The target is a lipoyl-binding domain-containing protein from Actinomycetota, possibly just one domain of it. The site is made mostly of loops, one of which carries two methionines, with neighbouring strands contributing too. The binder is an antibody Fv.

Target sequence: MEEVFVPAVGMAMDNVVLLEWLKNPGDQVNAGDVIAIIETDKTTMDLTCETSGTLGAHRYAINSEVPAGQTIAVVLAPGESE

Starting design: VH: QVQLQESGPGLVKPSETLSLTCTVSGFPIRRAFWHWVRQAPGKGLEWLGVINFEGETDYNTPFTSRLTISVDTSKNQFSLKLSSVTAADTAVYYCARMYRRPLEHWGQGTLVTVSS VL: EIVLTQSPDFQSVTPKEKVTITCRASQSVDDYLHWYQQKPDQSPKLLIKHASTLASGIPSRFSGSGSGTDFTLTINSLEAEDAATYYCQQSEDEILTFGQGTKLEIK

This is the structural model for those sequences.
Amino acid sequence: MEEVFVPAVGMAMDNVVLLEWLKNPGDQVNAGDVIAIIETDKTTMDLTCETSGTLGAHRYAINSEVPAGQTIAVVLAPGESE
Amino acid sequence: QVQLQESGPGLVKPSETLSLTCTVSGFPIRRAFWHWVRQAPGKGLEWLGVINFEGETDYNTPFTSRLTISVDTSKNQFSLKLSSVTAADTAVYYCARMYRRPLEHWGQGTLVTVSS
Amino acid sequence: EIVLTQSPDFQSVTPKEKVTITCRASQSVDDYLHWYQQKPDQSPKLLIKHASTLASGIPSRFSGSGSGTDFTLTINSLEAEDAATYYCQQSEDEILTFGQGTKLEIK
Repeated sequence: MEEVFVPAVGMAMDNVVLLEWLKNPGDQVNAGDVIAIIETDKTTMDLTCETSGTLGAHRYAINSEVPAGQTIAVVLAPGESE
Repeated sequence: QVQLQESGPGLVKPSETLSLTCTVSGFPIRRAFWHWVRQAPGKGLEWLGVINFEGETDYNTPFTSRLTISVDTSKNQFSLKLSSVTAADTAVYYCARMYRRPLEHWGQGTLVTVSS
Repeated sequence: EIVLTQSPDFQSVTPKEKVTITCRASQSVDDYLHWYQQKPDQSPKLLIKHASTLASGIPSRFSGSGSGTDFTLTINSLEAEDAATYYCQQSEDEILTFGQGTKLEIK
């Protein structure tokens, strides 16, 4: 499975805010699809997946803080479970 | 599992530039913060600086004029250059991964000797 | 710069005894204080993160306490393999600093 995670943005090690989910649990996703939008202290950015598969559960709610490096969802291969 | 490996010349002449690379495997470089720490023989640990995947850096104050840390996300590597070295720069150099504040994973270290 | 001062610099200890090492910060670091163990010719290894949380794979005889400026690493019932140098390190500031180290020897 692929982990979709918050990259290490900013040097203060601050949390980001999850603004929006563009894909939902159970959706089929393709490599390069935007899964979510986050807000950093500087800007907003798209979080994309690198593999194709089925999107798993949303691990964070909209408007919640997410630490850098944390997984927000997974992309599952056929037959995989979380 | 994450592994970090330092590489580069073990011997550098005074006044030249010390250059090291840390190769990261088993973990994407854009997911964490990456540090250089050194330790002179018989001495304590000295933090040098940090870089993220965007190339943003913070350097320890004494090194701001001589130190450059860089990152190559496509190779999953980050590097250190320290210019104008003297014998005082002889040390074991470590690369380390920072996850949620502590330096959780360290390379095995590489000794760099500054000598004529 | 946040200065971390460890005490003692050196301690010779008997196996099975309790060992206490202190770290004092020149200003508050909240709980952003971490402890590392370094054996001769090895890389440092994380022992305690965030003042009191045991790192993965670390024996339960190690513990940490404190917040703000005063921190303690405790080794309950010292083992021979615990002979090493111990460092505290703060990550509250953008500039990371280490304590000067505490060397433990076995009698």

All structures and shifts in binding described here are computed predictions, unconfirmed by measurement. Binder residues carry H: or L: for the heavy or light chain, target residues have no prefix, and numbering is sequential along each chain.

The first mutant is H:Asn52Asp, and its predicted binding is a large regression from the starting design. In CDR-H2, H:Asn52 hydrogen bonds to the backbone of Ala8 and rests against Met11. With aspartate, the antibody cannot be placed reliably on the target. Aspartate keeps the shape but trades a hydrogen bond donor for a negative charge, probably a poor match for backbone carbonyls.

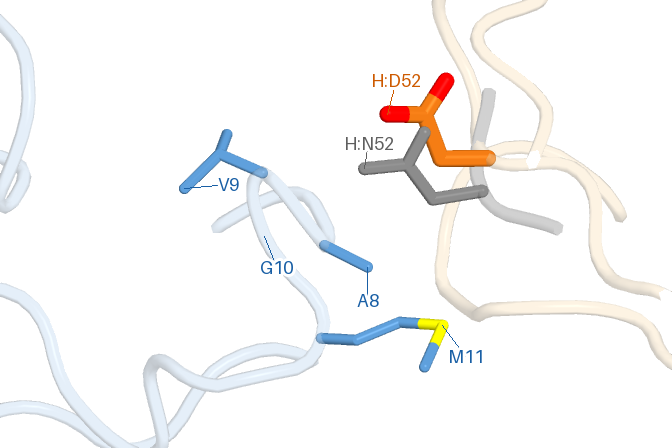
H:Asn52Asp beside target Ala8 to Met11, with the old side chain in gray, the new one in orange and target residues in blue. The close-ups each come from a single predicted structure, whose polar contacts are dashed; only those that persist from model to model count as bonds in the text.

Now take H:Arg31Tyr + H:Phe33Met + H:Arg101Phe: it is predicted to bind far worse. In CDR-H1, H:Arg31 forms a salt bridge with Glu3, lies against Phe5 and Gly69, and hydrogen bonds to Thr71 and the Gly69 backbone. H:Phe33 covers Ala8, Gly10, Met11 and Met13, while H:Arg101 in CDR-H3 only grazes Ala12 and Met13. The mutant has no dependable pose. Losing the H:Arg31 network is a plausible cause, though the three changes are not separated.

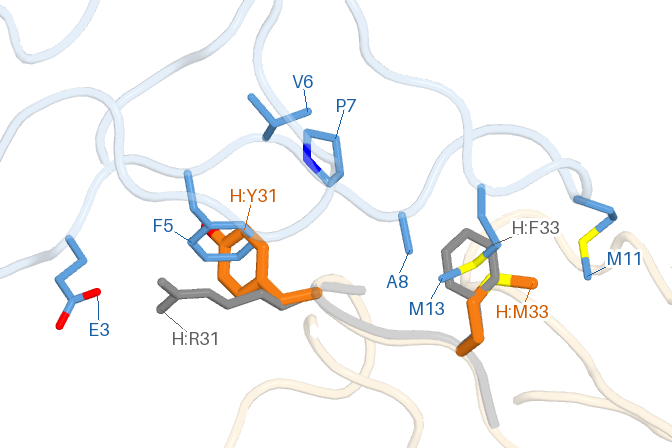
H:Arg31Tyr and H:Phe33Met, overlaid on the earlier pose, near target Glu3, Phe5, Met11 and Met13.

H:Tyr99Phe versus the starting design, still the best so far: stronger predicted binding. This CDR-H3 ring keeps its contact with Gly69 but loses its hydroxyl and its hydrogen bond to Gln70. H:Arg100 now bonds to Gln70, which may compensate, and H:Phe33 loses contact with Met13. These exchanges do not clearly explain the gain. The change is carried forward.

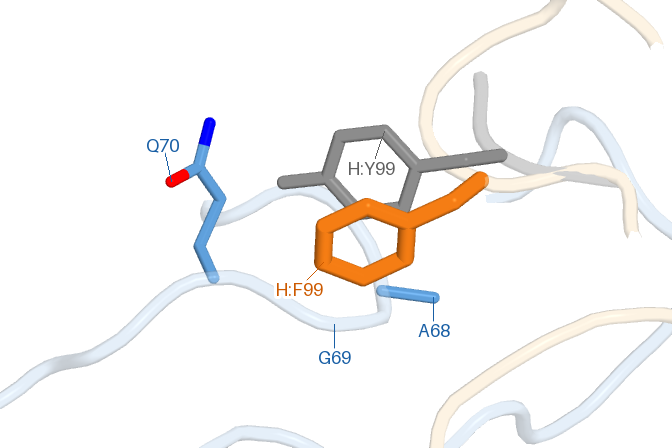
H:Tyr99Phe beside target Ala68, Gly69 and Gln70.

For H:Val50Tyr + H:Asn52Phe + H:Arg100Asn, the prediction is a large regression from the best design so far. Beforehand, H:Val50 in CDR-H2 brushes Met11, H:Asn52 bonds to the backbone of Ala8 and Gly10, and H:Arg100 bonds to Gln70. Afterwards, no convincing complex emerges. The new rings may crowd the Met11 loop, and the shorter asparagine may fail to reach Gln70.

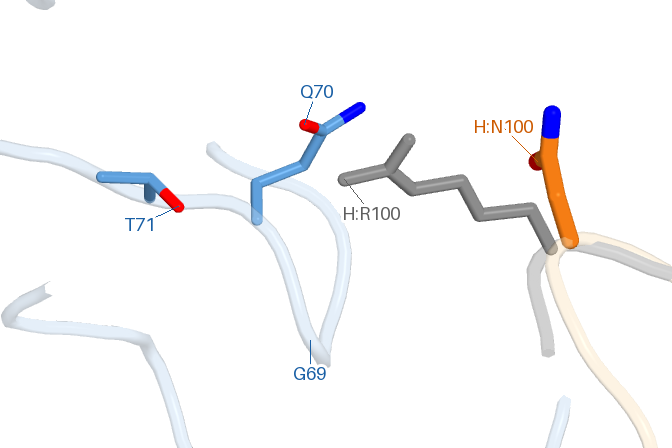
H:Arg100Asn, overlaid on the earlier pose, with target Gly69, Gln70 and Thr71.

Consider H:Glu54Arg + H:Glu56Lys + H:Met98Ile: it is expected to bind much worse. In CDR-H2, H:Glu54 lightly contacts Val9, Gly10 and Met45, and H:Glu56 bonds to the Gly10 backbone. H:Met98 in CDR-H3 sits against Ala12. The mutant's placement is uncertain. Reversing both charges could repel Lys42, which pairs with H:Glu56 in the starting design, but the branched isoleucine may also contribute.

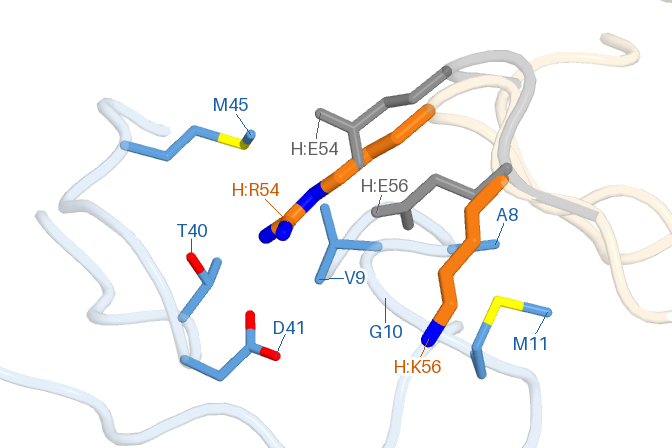
H:Glu54Arg and H:Glu56Lys, overlaid on the earlier pose, near target Val9, Gly10, Asp41 and Met45.

H:Phe33Leu versus the best design so far: stronger, by prediction. The phenylalanine contacts Ala8, Met11, Ala12 and Ala68, whereas leucine settles against Met11 and Met13. Nearby, H:Phe99 gains contact with Met13, and H:Arg100 moves its hydrogen bond from Gln70 to the Ala68 backbone. A smaller, still hydrophobic side chain seems to let the binder fit more closely around Met13. Leucine is kept.

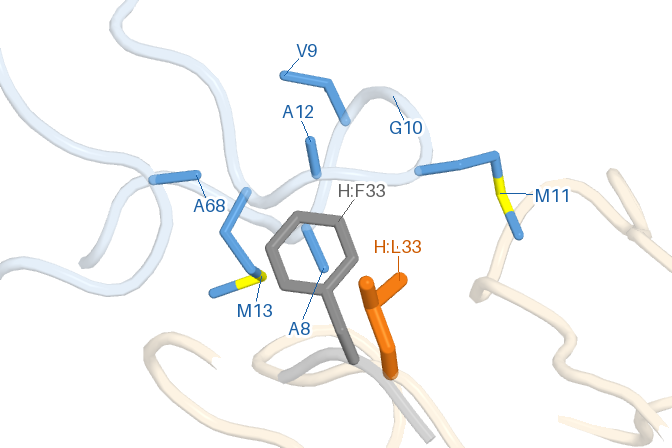
H:Phe33Leu among target Ala8, Met11, Ala12, Met13 and Ala68.

H:Phe99Tyr, which restores the original residue, gives a large predicted regression from the best design so far. Phenylalanine lies against Met13 and Gly69, and with tyrosine the binding arrangement becomes unclear. The hydroxyl may be hard to accommodate alongside the present neighbours, H:Leu33 and H:Arg100. Phenylalanine stays.

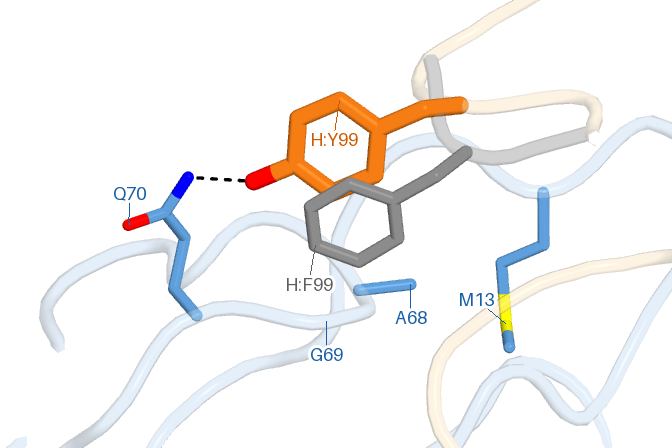
H:Phe99Tyr with target Met13, Ala68, Gly69 and Gln70.

Here is how H:Asp58Val fares: it is predicted to bind about the same. This CDR-H2 aspartate only skims Met11, and valine makes fuller contact with it. A nonpolar group suits methionine, yet the added contact brings no evident benefit, perhaps because the position is peripheral. The change is not kept.

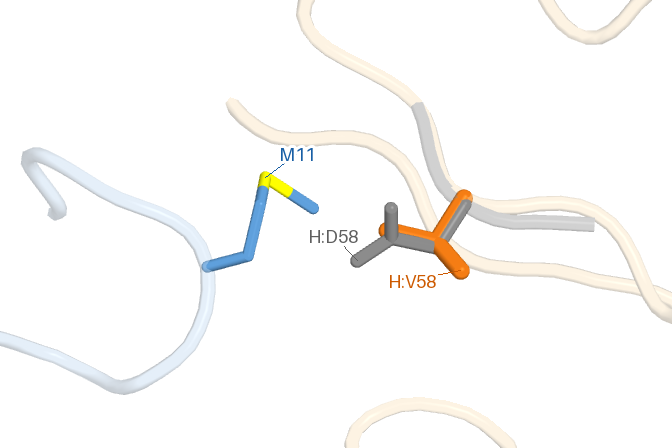
H:Asp58Val next to target Met11.

H:Leu33Asp against the best design so far: far weaker in the prediction. Leucine contacts Met11 and Met13, while the aspartate mutant finds no reliable position on the target. The side chains are broadly similar in shape, so the likely problem is stripping water from a carboxylate to put it between nonpolar groups.

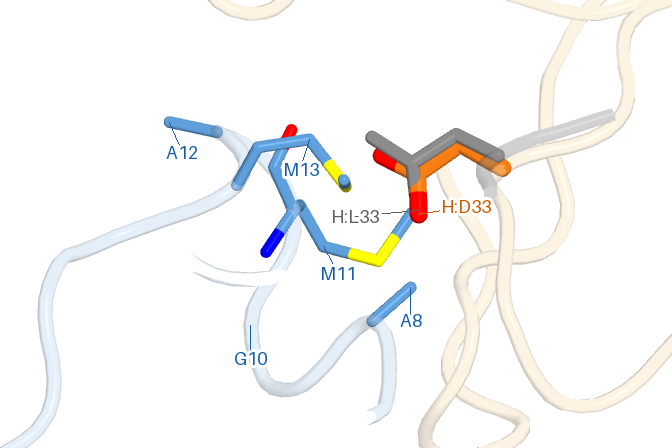
H:Leu33Asp, overlaid on the earlier pose, near target Met11, Ala12 and Met13.

With H:Ala32Trp, computed binding falls far below that of the best design so far. This CDR-H1 alanine makes only glancing contact with Ala8 and Met13, and tryptophan leaves the complex poorly defined. Light contact need not mean spare room: the indole may collide with the target or distort the loop carrying H:Arg31 and H:Leu33.

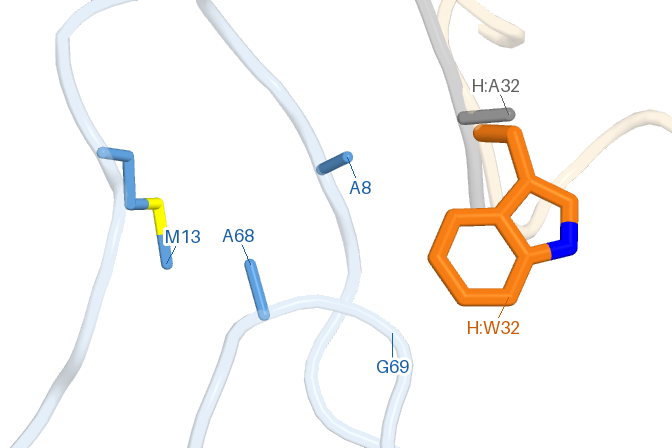
H:Ala32Trp with target Ala8, Met13, Ala68 and Gly69.

Turn to H:Arg31Val: it is predicted to bind far worse. Arginine uses its long chain and charged tip to engage Glu3, Phe5, Gly69 and Thr71. Valine has neither the reach nor the groups for that salt bridge and those hydrogen bonds, and no trustworthy pose results. Because this change comes alone, it supports the inference that H:Arg31 is an anchor.

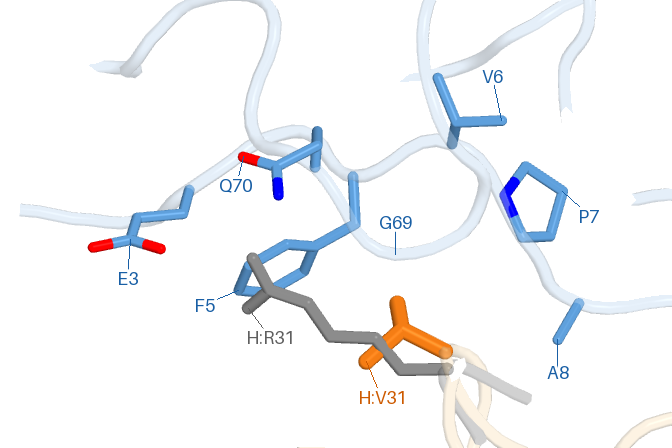
H:Arg31Val near target Glu3, Phe5 and Gly69.

H:Ile51Trp + H:Asn52Ile + H:Arg100Trp versus the best design so far: much weaker modelled binding. Before the changes, H:Ile51 in CDR-H2 just reaches Met11, H:Asn52 bonds to the Ala8 backbone and contacts Met11, and H:Arg100 bonds to the Ala68 backbone and leans on Gln70. The mutant's contacts cannot be assigned reliably. Isoleucine cannot supply asparagine's side-chain hydrogen bond and both tryptophans add bulk, so any of the three could be responsible.

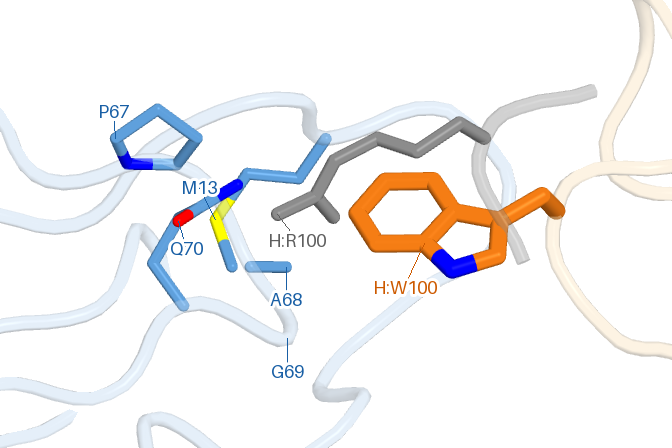
H:Arg100Trp with target Met13 and Pro67 to Gln70.

For H:Phe99Tyr + H:Arg100His + L:Asp30Ser, the prediction is an improvement on the best design so far. H:Tyr99 keeps the ring contacts with Met13 and Gly69 and adds a hydrogen bond to the Gly69 backbone. H:His100 preserves the bond to the Ala68 backbone but rests against Met13 instead of Gln70. In CDR-L1, neither L:Asp30 nor L:Ser30 makes lasting contact with the target. Elsewhere, H:Asn52 loses its bond to Ala8.

Recall that H:Phe99Tyr alone is strongly disfavoured in this same background, so its effect depends on its company. The compact histidine may give tyrosine room to bond, although a role for the light chain change cannot be excluded. All three changes are carried forward.

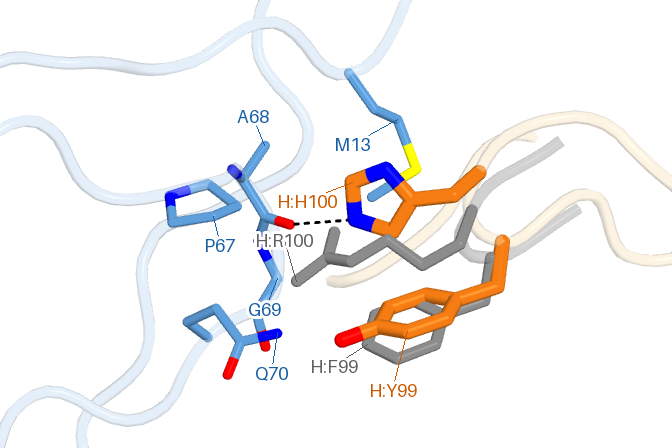
H:Arg100His and H:Phe99Tyr beside target Met13, Ala68, Gly69 and Gln70.

Now look at H:Asn52Phe: it is expected to bind far worse. In the best design so far, this asparagine bonds to the Gly10 backbone and touches Met11. With phenylalanine, no clear binding mode appears. Together with the aspartate result, this suggests a need for a small, neutral side chain that can hydrogen bond to the loop's backbone.

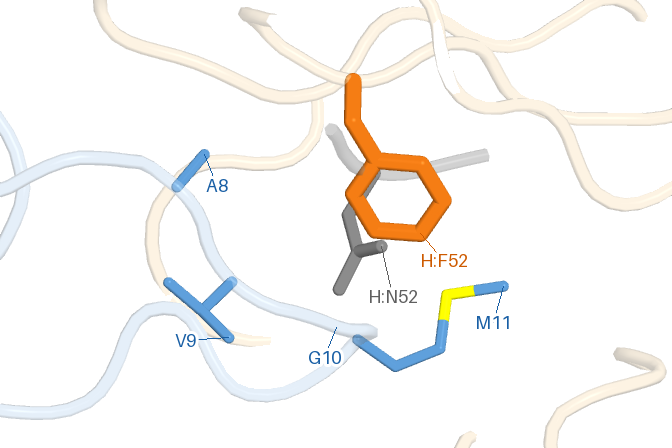
H:Asn52Phe beside target Ala8, Val9, Gly10 and Met11.

H:Ala32Val compared with the best design so far: far weaker predicted binding. Alanine again sits just within reach of Ala8 and Met13, and the mutant cannot be positioned with confidence. Valine adds only two methyl groups, so this position appears to tolerate very little extra volume.

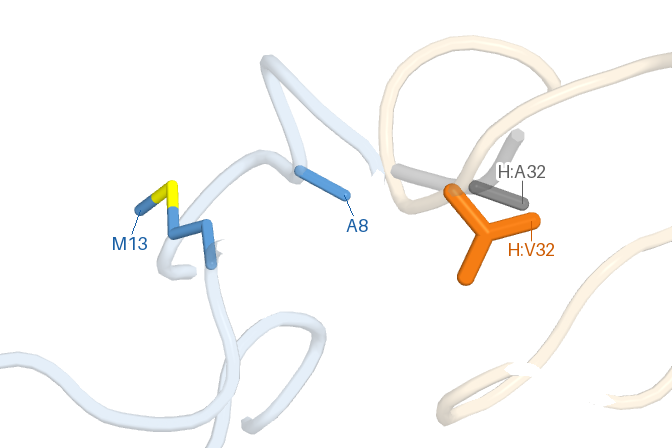
H:Ala32Val with target Ala8 and Met13.

H:Leu33Val + H:Phe53Ser + H:Tyr99Phe is a large predicted regression from the best design so far. H:Val33 retains Met13 but loses Met11. In CDR-H2, H:Phe53 spans Pro7, Ala8 and Val9, whereas serine contacts only Ala8 and bonds to its backbone. H:Phe99 still meets Met13 and Gly69 but gives up the backbone bond, and H:Arg30 in CDR-H1 gains a salt bridge with target Glu50. The new polar contacts apparently do not repay these losses, though no single change can be blamed.

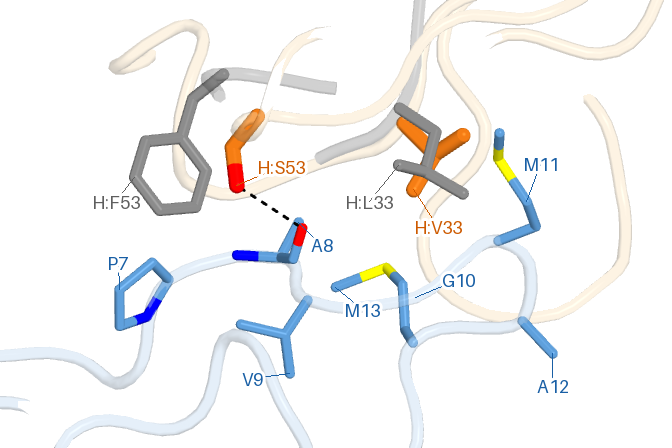
H:Phe53Ser and H:Leu33Val along target Pro7 to Met13.

The best design overall differs from the start by H:Phe33Leu + H:Arg100His + L:Asp30Ser, with H:Tyr99 back in place. It is predicted to bind far better than the starting design, and its interface is modelled with confidence.

Final design: VH: QVQLQESGPGLVKPSETLSLTCTVSGFPIRRALWHWVRQAPGKGLEWLGVINFEGETDYNTPFTSRLTISVDTSKNQFSLKLSSVTAADTAVYYCARMYHRPLEHWGQGTLVTVSS VL: EIVLTQSPDFQSVTPKEKVTITCRASQSVSDYLHWYQQKPDQSPKLLIKHASTLASGIPSRFSGSGSGTDFTLTINSLEAEDAATYYCQQSEDEILTFGQGTKLEIK

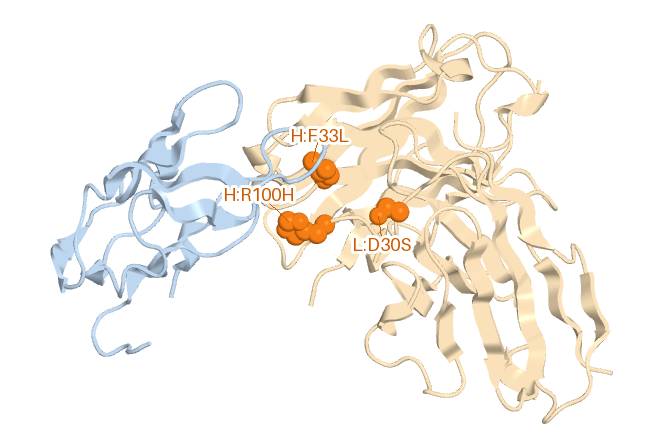
The whole final complex, with the target in pale blue, the binder in pale orange and side chains that differ from the start as orange spheres.

The predictions favour an interface carried by the heavy chain. In CDR-H1, they call for a long, positive H:Arg31 facing Glu3, Phe5, Gly69 and Thr71, a tiny H:Ala32, and a medium-sized hydrophobic H:Leu33 against Met11 and Met13. In CDR-H2, they favour the neutral amide of H:Asn52 at the loop backbone. The ring of H:Phe53 over Pro7 to Val9 and the charge of H:Glu56 opposite Lys42 also look worth keeping, though neither is tested alone. In CDR-H3, H:Tyr99 and H:His100 are best treated as a pair, covering Met13 while bonding to the backbone of Gly69 and Ala68.

The same predictions argue against shortening H:Arg31, enlarging H:Ala32, putting a negative charge at H:33 or H:52, or replacing H:Asn52 with a bulky nonpolar residue. More tentatively, they discourage turning the CDR-H2 glutamates positive.